# Mutations in a minibinder modelled against RIFIN RBK21

The starting design was an 81-residue helical minibinder directed at RIFIN RBK21 from Plasmodium falciparum.

Target sequence: VALAKAIAEGAAKGAEVGEAARIAAAIDAVIKGIETKFGVSTNGVLGLKSLFTANNYNNATKIAGAIIEEYKPSSCLTGGSGADNSICPWAMENFFAARKIPGFIQREAVSMNDVIEKTVKTIVSDAPKTAETAAKKATEEAIKASTDAVES

Starting binder sequence: MGEPTRKEYEKMWKMVQKAHRKVMRAIREGKLKADDEPEIWRVAFNDIFPDLKKLFPNESDEDIAELAEEVTDFYMYAANN

The predicted pose of the binder on its target:
Amino acid sequence: VALAKAIAEGAAKGAEVGEAARIAAAIDAVIKGIETKFGVSTNGVLGLKSLFTANNYNNATKIAGAIIEEYKPSSCLTGGSGADNSICPWAMENFFAARKIPGFIQREAVSMNDVIEKTVKTIVSDAPKTAETAAKKATEEAIKASTDAVES
Amino acid sequence: MGEPTRKEYEKMWKMVQKAHRKVMRAIREGKLKADDEPEIWRVAFNDIFPDLKKLFPNESDEDIAELAEEVTDFYMYAANN
Repeated sequence: VALAKAIAEGAAKGAEVGEAARIAAAIDAVIKGIETKFGVSTNGVLGLKSLFTANNYNNATKIAGAIIEEYKPSSCLTGGSGADNSICPWAMENFFAARKIPGFIQREAVSMNDVIEKTVKTIVSDAPKTAETAAKKATEEAIKASTDAVES
Repeated sequence: MGEPTRKEYEKMWKMVQKAHRKVMRAIREGKLKADDEPEIWRVAFNDIFPDLKKLFPNESDEDIAELAEEVTDFYMYAANN
């Protein structure tokens, strides 16, 4: 009876702790993805910090909107990201399109908002995969801890 | 000259970052005032121009200079925004 109850309580606790760990790891993955791809500190973009919650971290539209409202080209001059996914080449491309440089093929400027939205959507979509291991590990540890407490 | 490819824009963005590091070093060393925009432009242009010649070796110096002016203008825009 006591062992069966402890097992049931451990399984319920494990599921709760595992889901919390999954959400925390997913939030961290989104934060790091944004910092890498946009070359910004997420604390330095007003309105982003409040979105890194269980209810909003996966809302790509709200996150992209906050970036669109606060993104500064000066973020392109410092810090970090490698060549492959910075927003900054797109900012330069749009700057050049607006200037109608002689000899360039006349094209519509690339929509920076669309690039930001697509980039954020991809970051959010990929975050659960990076969080899965953390969720499984936390579940297993919580079940073990609950079971060990009863047996000891 | 034709419009740069997406990969060439990526390399040009890195040129802007390199020029910025040179400008910031000159300011830290007291060789450049942070509010001297004409001189900042010149320092950045002189760093960017040779990089663009390497990226586009078959373009005339006149065309490269025009592009370098535009890239330097982007740098100044980014530095002020």

The binder lay against the target through its first and third helices. Its Tyr9, Met12, Leu67, Val71 and Phe74 covered a helical stretch of the target bearing Met92, Phe95 and Phe96, while its Glu70 and Asp73 formed salt bridges with target Arg99. Binder Trp13, Gln17, His20, Tyr75 and Ala78 met the neighbouring target loop around Cys76 and Leu77.

All structures and binding outcomes were estimated by computation, and none was measured. Each step mutated the current lead, the best design up to that point, and was compared with it.

## Step 1: L67F

Introducing L67F left the binder's predicted affinity about the same. Leu67, in helix 3, had packed against target Phe96, and the larger phenylalanine also reached target Ile101 and Pro102. The binder shifted, however, gaining some contacts elsewhere and losing others, which may have offset the added coverage. Leu67 was retained.

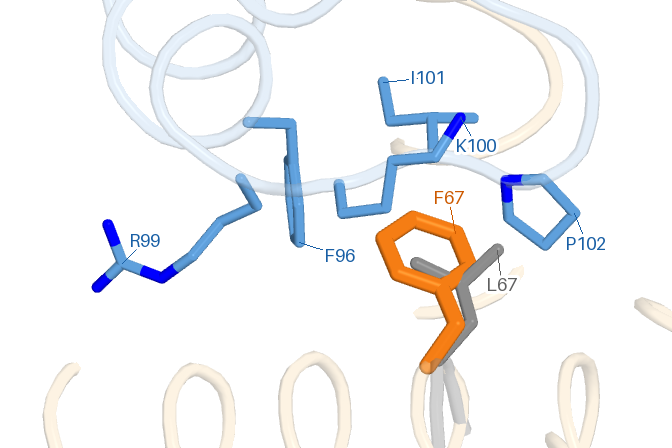
L67F near target Phe96, Ile101 and Pro102, with the old binder laid onto the new pose, the old side chain gray, the new one orange and target residues blue. Each close-up shows one of several predicted models, with close polar atoms joined by dashes; the discussion ignores those that don't recur across predictions.

## Step 2: V71M and N81Q

The variant with V71M and N81Q was predicted to come out ahead of the current lead. Met71 in helix 3 still touched target Phe96, and the terminal Gln81 still touched target Pro73. Binder Trp13 gained target Asn85, while binder Glu3 and Pro4 left target Phe104 and Glu3 lost its salt bridge to target Arg107. The longer side chains may have fitted their existing partners better, but neither mutation could be credited alone. Both were carried forward.

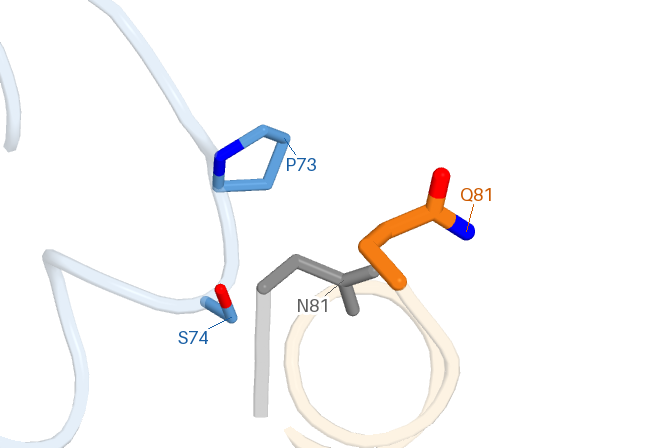
N81Q beside target Pro73 and Ser74.

## Step 3: V16L

Versus the current lead, V16L bound far worse in the model. Val16, in helix 1, had only grazed target Leu77 and Met92. Leucine rested against Met92, and binder Phe74 gained target Ala91. These contacts did not explain the loss, although the extra bulk may have been hard to fit one turn from the binder's large Trp13. Val16 stayed.

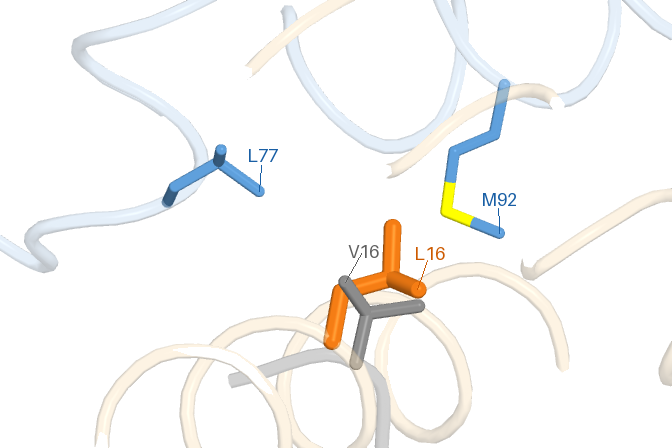
V16L with target Leu77 and Met92.

## Step 4: R6K and Y9F

The computed affinity of the variant with R6K and Y9F came out far behind. In helix 1, Arg6 had brushed target Thr36, Lys37, Gly39 and Glu93, whereas lysine made no lasting contact. Phe9 kept the tyrosine's contacts with target Glu93 and Phe96 and added Met92 and Phe104. Loss of arginine's branched, hydrogen-bonding tip or of tyrosine's hydroxyl could have been responsible. Neither mutation was kept.

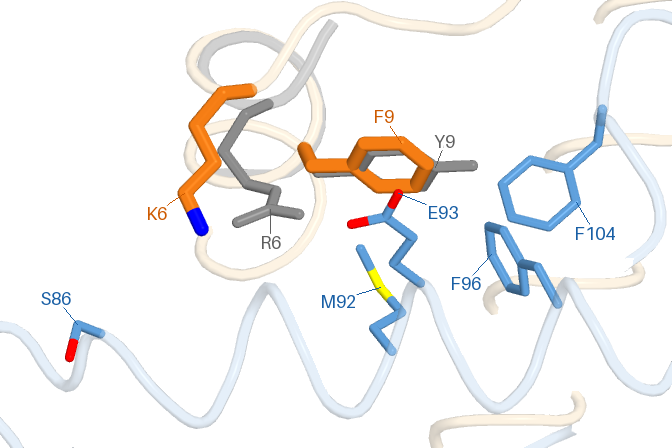
Y9F and R6K near target Ser86, Met92, Glu93, Phe96 and Phe104, with the old binder laid onto the new pose.

## Step 5: R6S and L67I

The variant with R6S and L67I lost much of its predicted affinity. The short Ser6 did not engage the target, and Ile67 touched target Phe104 in place of Phe96. Binder Trp13 also lost its hydrogen bond to the backbone of target Cys76. Together with step 4, this suggested that Arg6 mattered more than its light contacts implied, though it was never changed alone. The pair was discarded.

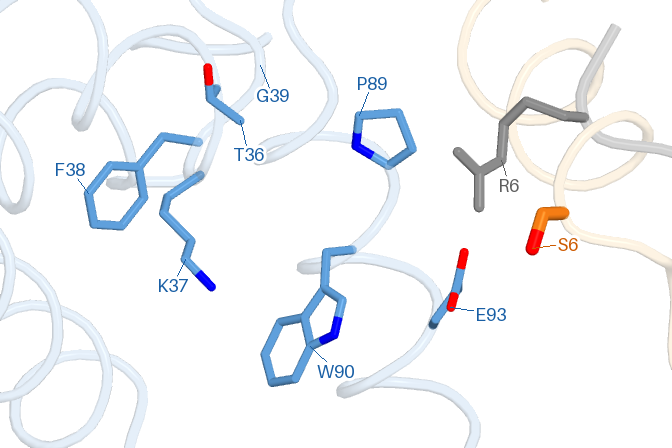
R6S near target Thr36, Lys37, Gly39 and Glu93.

## Step 6: F74H

Introducing F74H sharply lowered the predicted affinity. Phe74, in helix 3, had sat against target Met92 and Phe95, and with histidine the binder could not be placed reliably. A smaller, polar ring probably suited this hydrophobic surface poorly. Phe74 was retained.

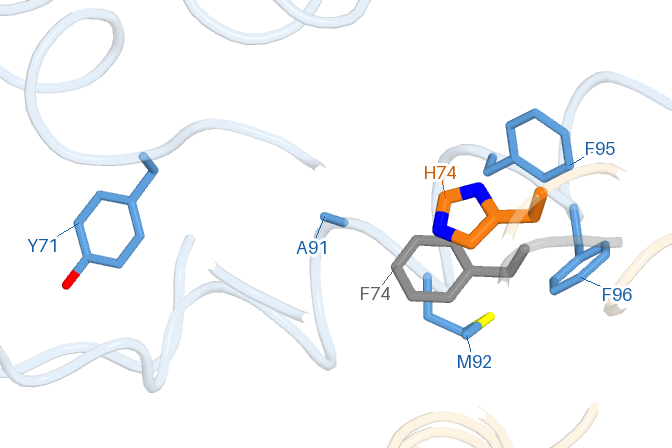
F74H among target Ala91, Met92, Phe95 and Phe96.

## Step 7: Y75Q

Y75Q was expected to come out level with the current lead. Tyr75, in helix 3, had leaned on target Leu77, and glutamine did the same. The contact apparently did not require an aromatic ring. With no clear gain, Tyr75 remained.

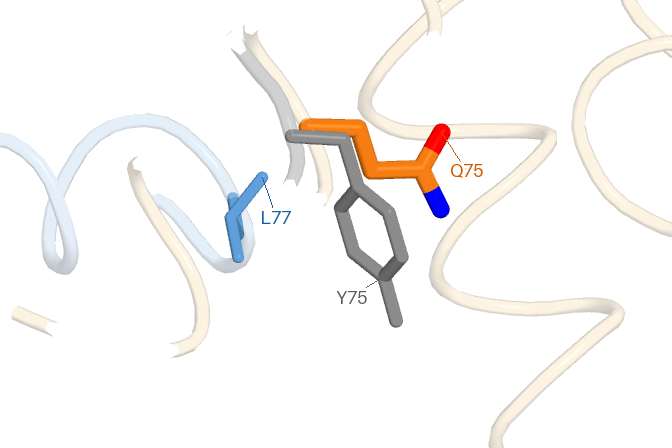
Y75Q beside target Leu77.

## Step 8: Y9E and A78G

Versus the current lead, the variant with Y9E and A78G was predicted to bind far worse. Tyr9 had contacted target Glu93 and Phe96, and Ala78 target Pro73 and Leu77, but the variant had no dependable bound arrangement. Glutamate would bring a negative charge near target Glu93, while glycine would remove a packing methyl group and could loosen helix 3. Either might account for the result, and both were dropped.

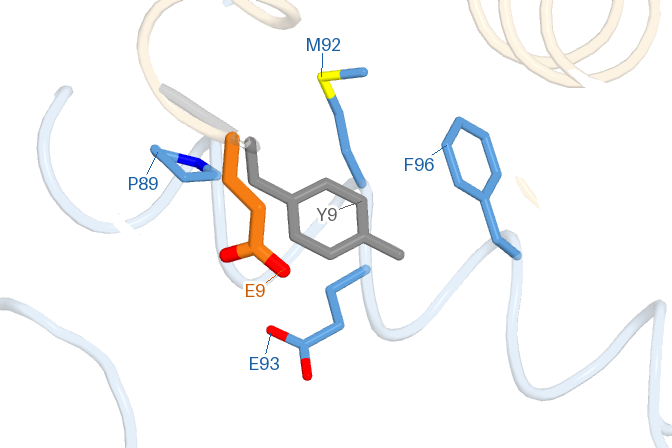
Y9E near target Pro89, Met92, Glu93 and Phe96, with the variant laid onto the earlier design's pose.

## Step 9: M12A

The modelled affinity of the M12A variant fell far behind. Met12, in helix 1, had spanned target Met92 and Phe96, and with alanine the binder's position became uncertain. Shortening the side chain probably left a gap in the hydrophobic centre of the interface. Met12 was kept.

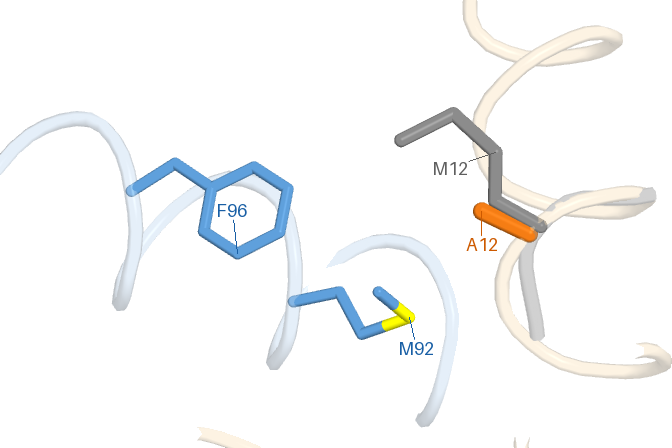
M12A facing target Met92 and Phe96.

## Step 10: F74I

The F74I variant suffered a large predicted loss of affinity. Like histidine, isoleucine gave no reliable complex in place of phenylalanine's packing against target Met92 and Phe95. Hydrophobicity alone therefore seemed insufficient, and the position appeared to need a broad, flat, nonpolar ring. Phe74 again stayed.

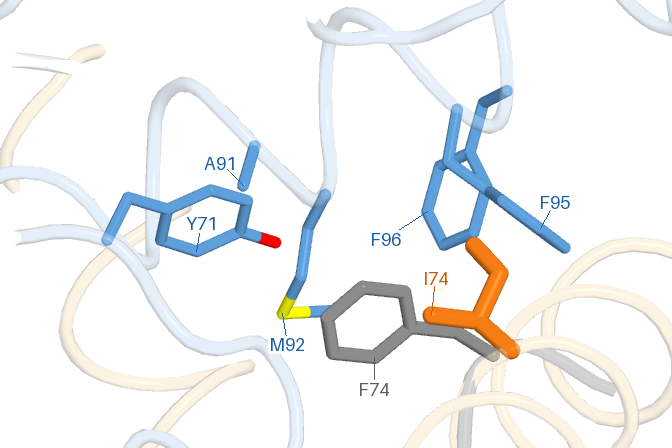
F74I near target Met92, Phe95 and Phe96, with the variant laid onto the earlier design's pose.

## Step 11: W13V

Introducing W13V raised the predicted affinity. Trp13, in helix 1, had hydrogen-bonded to the backbone of target Cys76 and touched target Asn85, Cys88 and Pro89. Valine kept only Cys88 and Pro89. The contacts alone did not explain the gain, but a compact side chain may have seated more easily against the target than the bulky indole. The variant became the current lead.

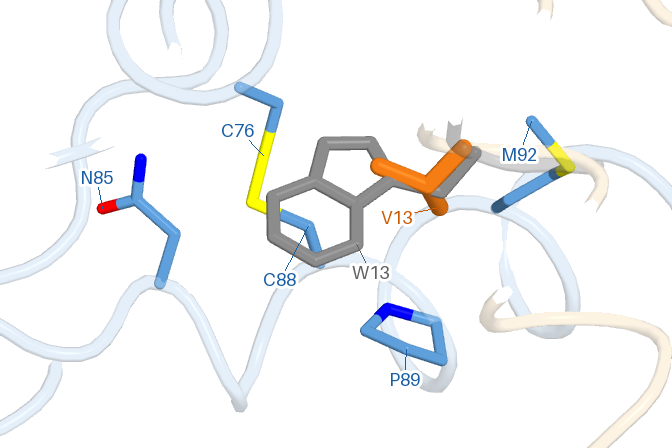
W13V near target Cys76, Asn85, Cys88 and Pro89.

## Step 12: V16L with Val13 present

On this background, V16L was predicted to finish level with the current lead. Leucine packed against both target Leu77 and Met92, which valine had only skimmed, and binder Glu3 gained a salt bridge to target Lys100. Only W13V distinguished this background from that of step 3, suggesting that removal of the tryptophan had made room for leucine. Val16 was nevertheless retained.

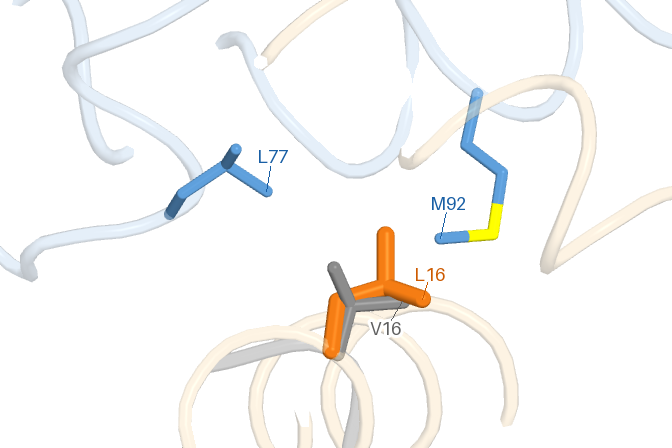
V16L with target Leu77 and Met92.

## Step 13: L32I

Versus the current lead, L32I bound about equally well in the model. The residue lay in a binder loop, and neither side chain engaged the target consistently. A conservative exchange there presumably had little to alter, and Leu32 stayed.

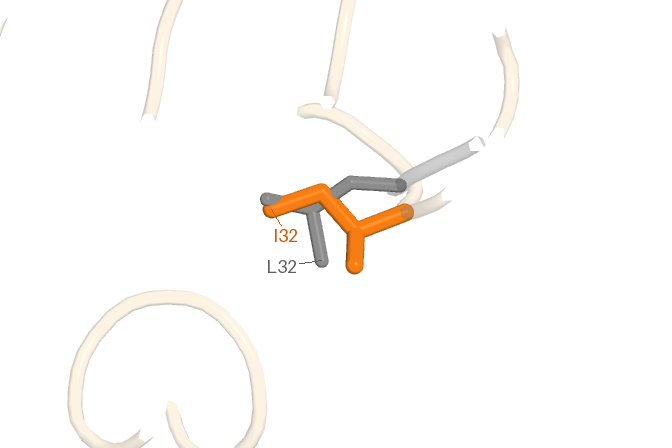
L32I, with no target residue close enough to be drawn.

## Step 14: V16M

The predicted affinity of the V16M variant came out about even. The flexible methionine extended to target Cys76, Leu77 and Met92, well beyond valine's slight contact. As in step 12, filling this space seemed to be tolerated beside binder Val13 without adding anything. The current lead was unchanged.

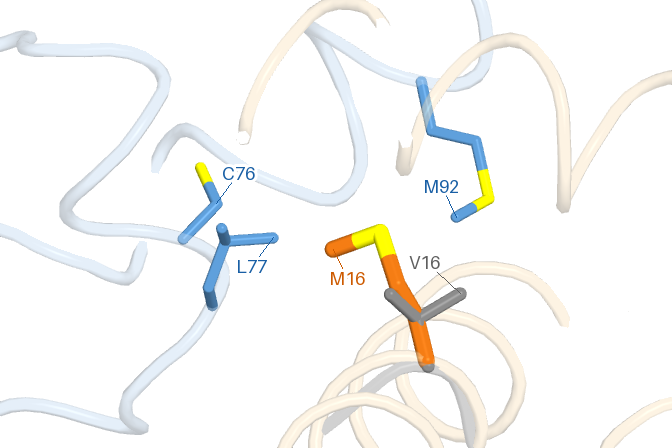
V16M with target Cys76, Leu77 and Met92.

## Step 15: E70D

The E70D variant kept its computed affinity. Glu70, in helix 3, had touched target Phe96. Aspartate did so too and formed a salt bridge with target Arg99, while binder Glu3 paired with target Lys100. The added ion pairs brought no clear benefit, perhaps because binder Asp73 already engaged Arg99. Glu70 was retained.

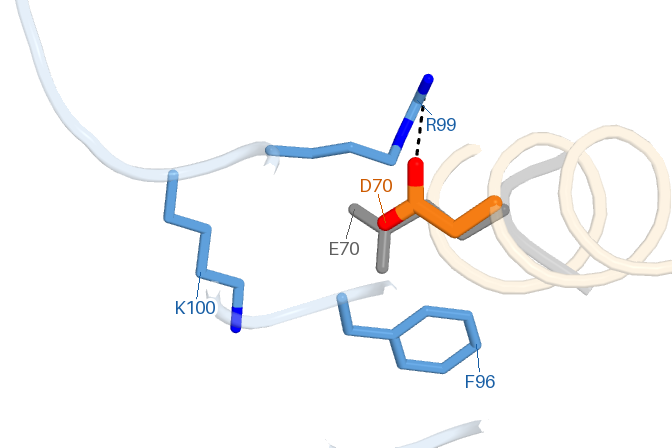
E70D near target Phe96, Arg99 and Lys100.

## Step 16: D73H

Introducing D73H lowered the predicted affinity. Asp73, in helix 3, had lain against target Phe95 and Arg99 and formed a salt bridge with the arginine. Histidine preserved the packing but offered a hydrogen bond in place of the ion pair. A largely neutral ring was probably a poorer partner for the positive charge, and Asp73 stayed.

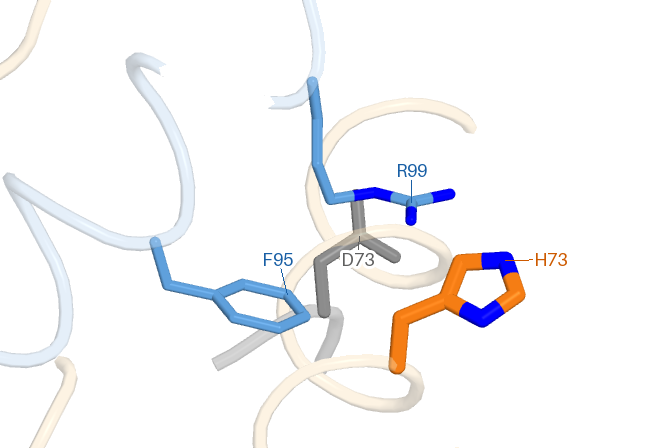
D73H beside target Phe95 and Arg99.

## Step 17: A78L

A78L was predicted to come out ahead of the current lead. Near the end of helix 3, alanine had touched target Pro73 and Leu77, whereas leucine met Ser74 and Leu77. Binder Tyr77 and Gln81 also left target Pro73. Meanwhile, binder Arg6 exchanged a salt bridge with target Glu93 for hydrogen bonds to the backbones of target Gly39 and Ser86. Fuller coverage of the target loop, the new placement of Arg6, or both may have produced the gain. The mutation was kept.

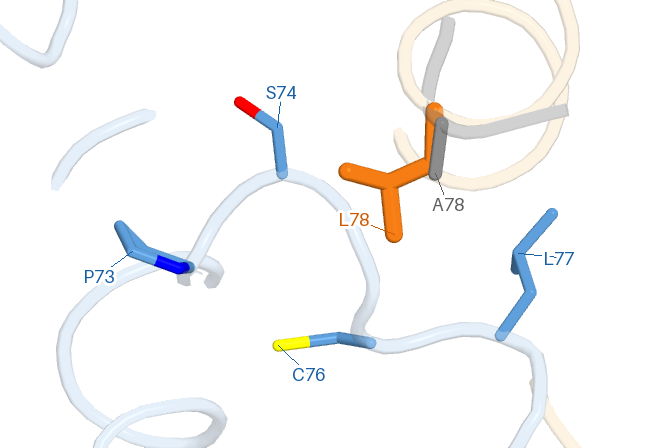
A78L against target Pro73, Ser74, Cys76 and Leu77.

## The final design

The best design overall carried W13V, V71M, A78L and N81Q. It was predicted to bind far better than the starting design, and its interface was modelled with confidence.

Final binder sequence: MGEPTRKEYEKMVKMVQKAHRKVMRAIREGKLKADDEPEIWRVAFNDIFPDLKKLFPNESDEDIAELAEEMTDFYMYLANQ

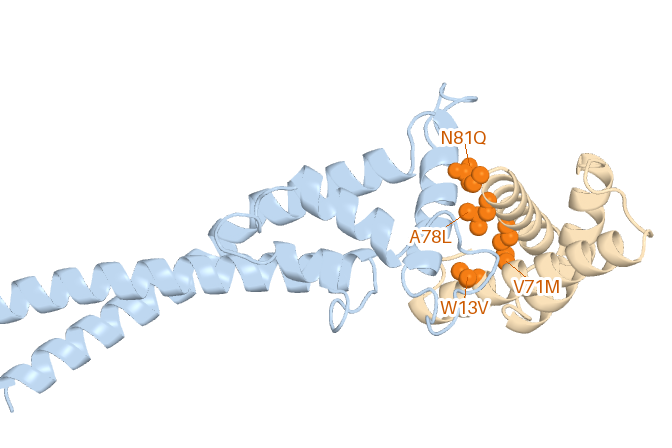
The final complex, with the target pale blue, the binder pale orange and the side chains that differ from the start as orange spheres.

## What the target wants from a binder

The predictions favored close hydrophobic coverage of target Met92, Phe95 and Phe96. The clearest needs were a nonpolar aromatic ring at binder position 74 and a long nonpolar side chain at position 12. Binder Tyr9, Leu67 and Met71 completed this patch, although Met71 arrived with Gln81 and its own contribution remained unknown.

Around that centre, the predictions favored a compact valine at binder position 13 against target Cys88 and Pro89, leucine at 78 against target Ser74 and Leu77, and an acidic residue at 73 facing target Arg99. Binder Arg6 and Tyr9 also appeared worth preserving, though both were changed only in double mutants. Binder positions 32, 70 and 75 tolerated the substitutions tried, as did 67 with phenylalanine and 16 once Trp13 was gone.

The models argued against shortening the binder's Met12, replacing its Phe74 with a polar or branched residue, removing the charge of its Asp73, or placing leucine at position 16 beside Trp13. Extra contacts alone did not reliably improve predicted binding.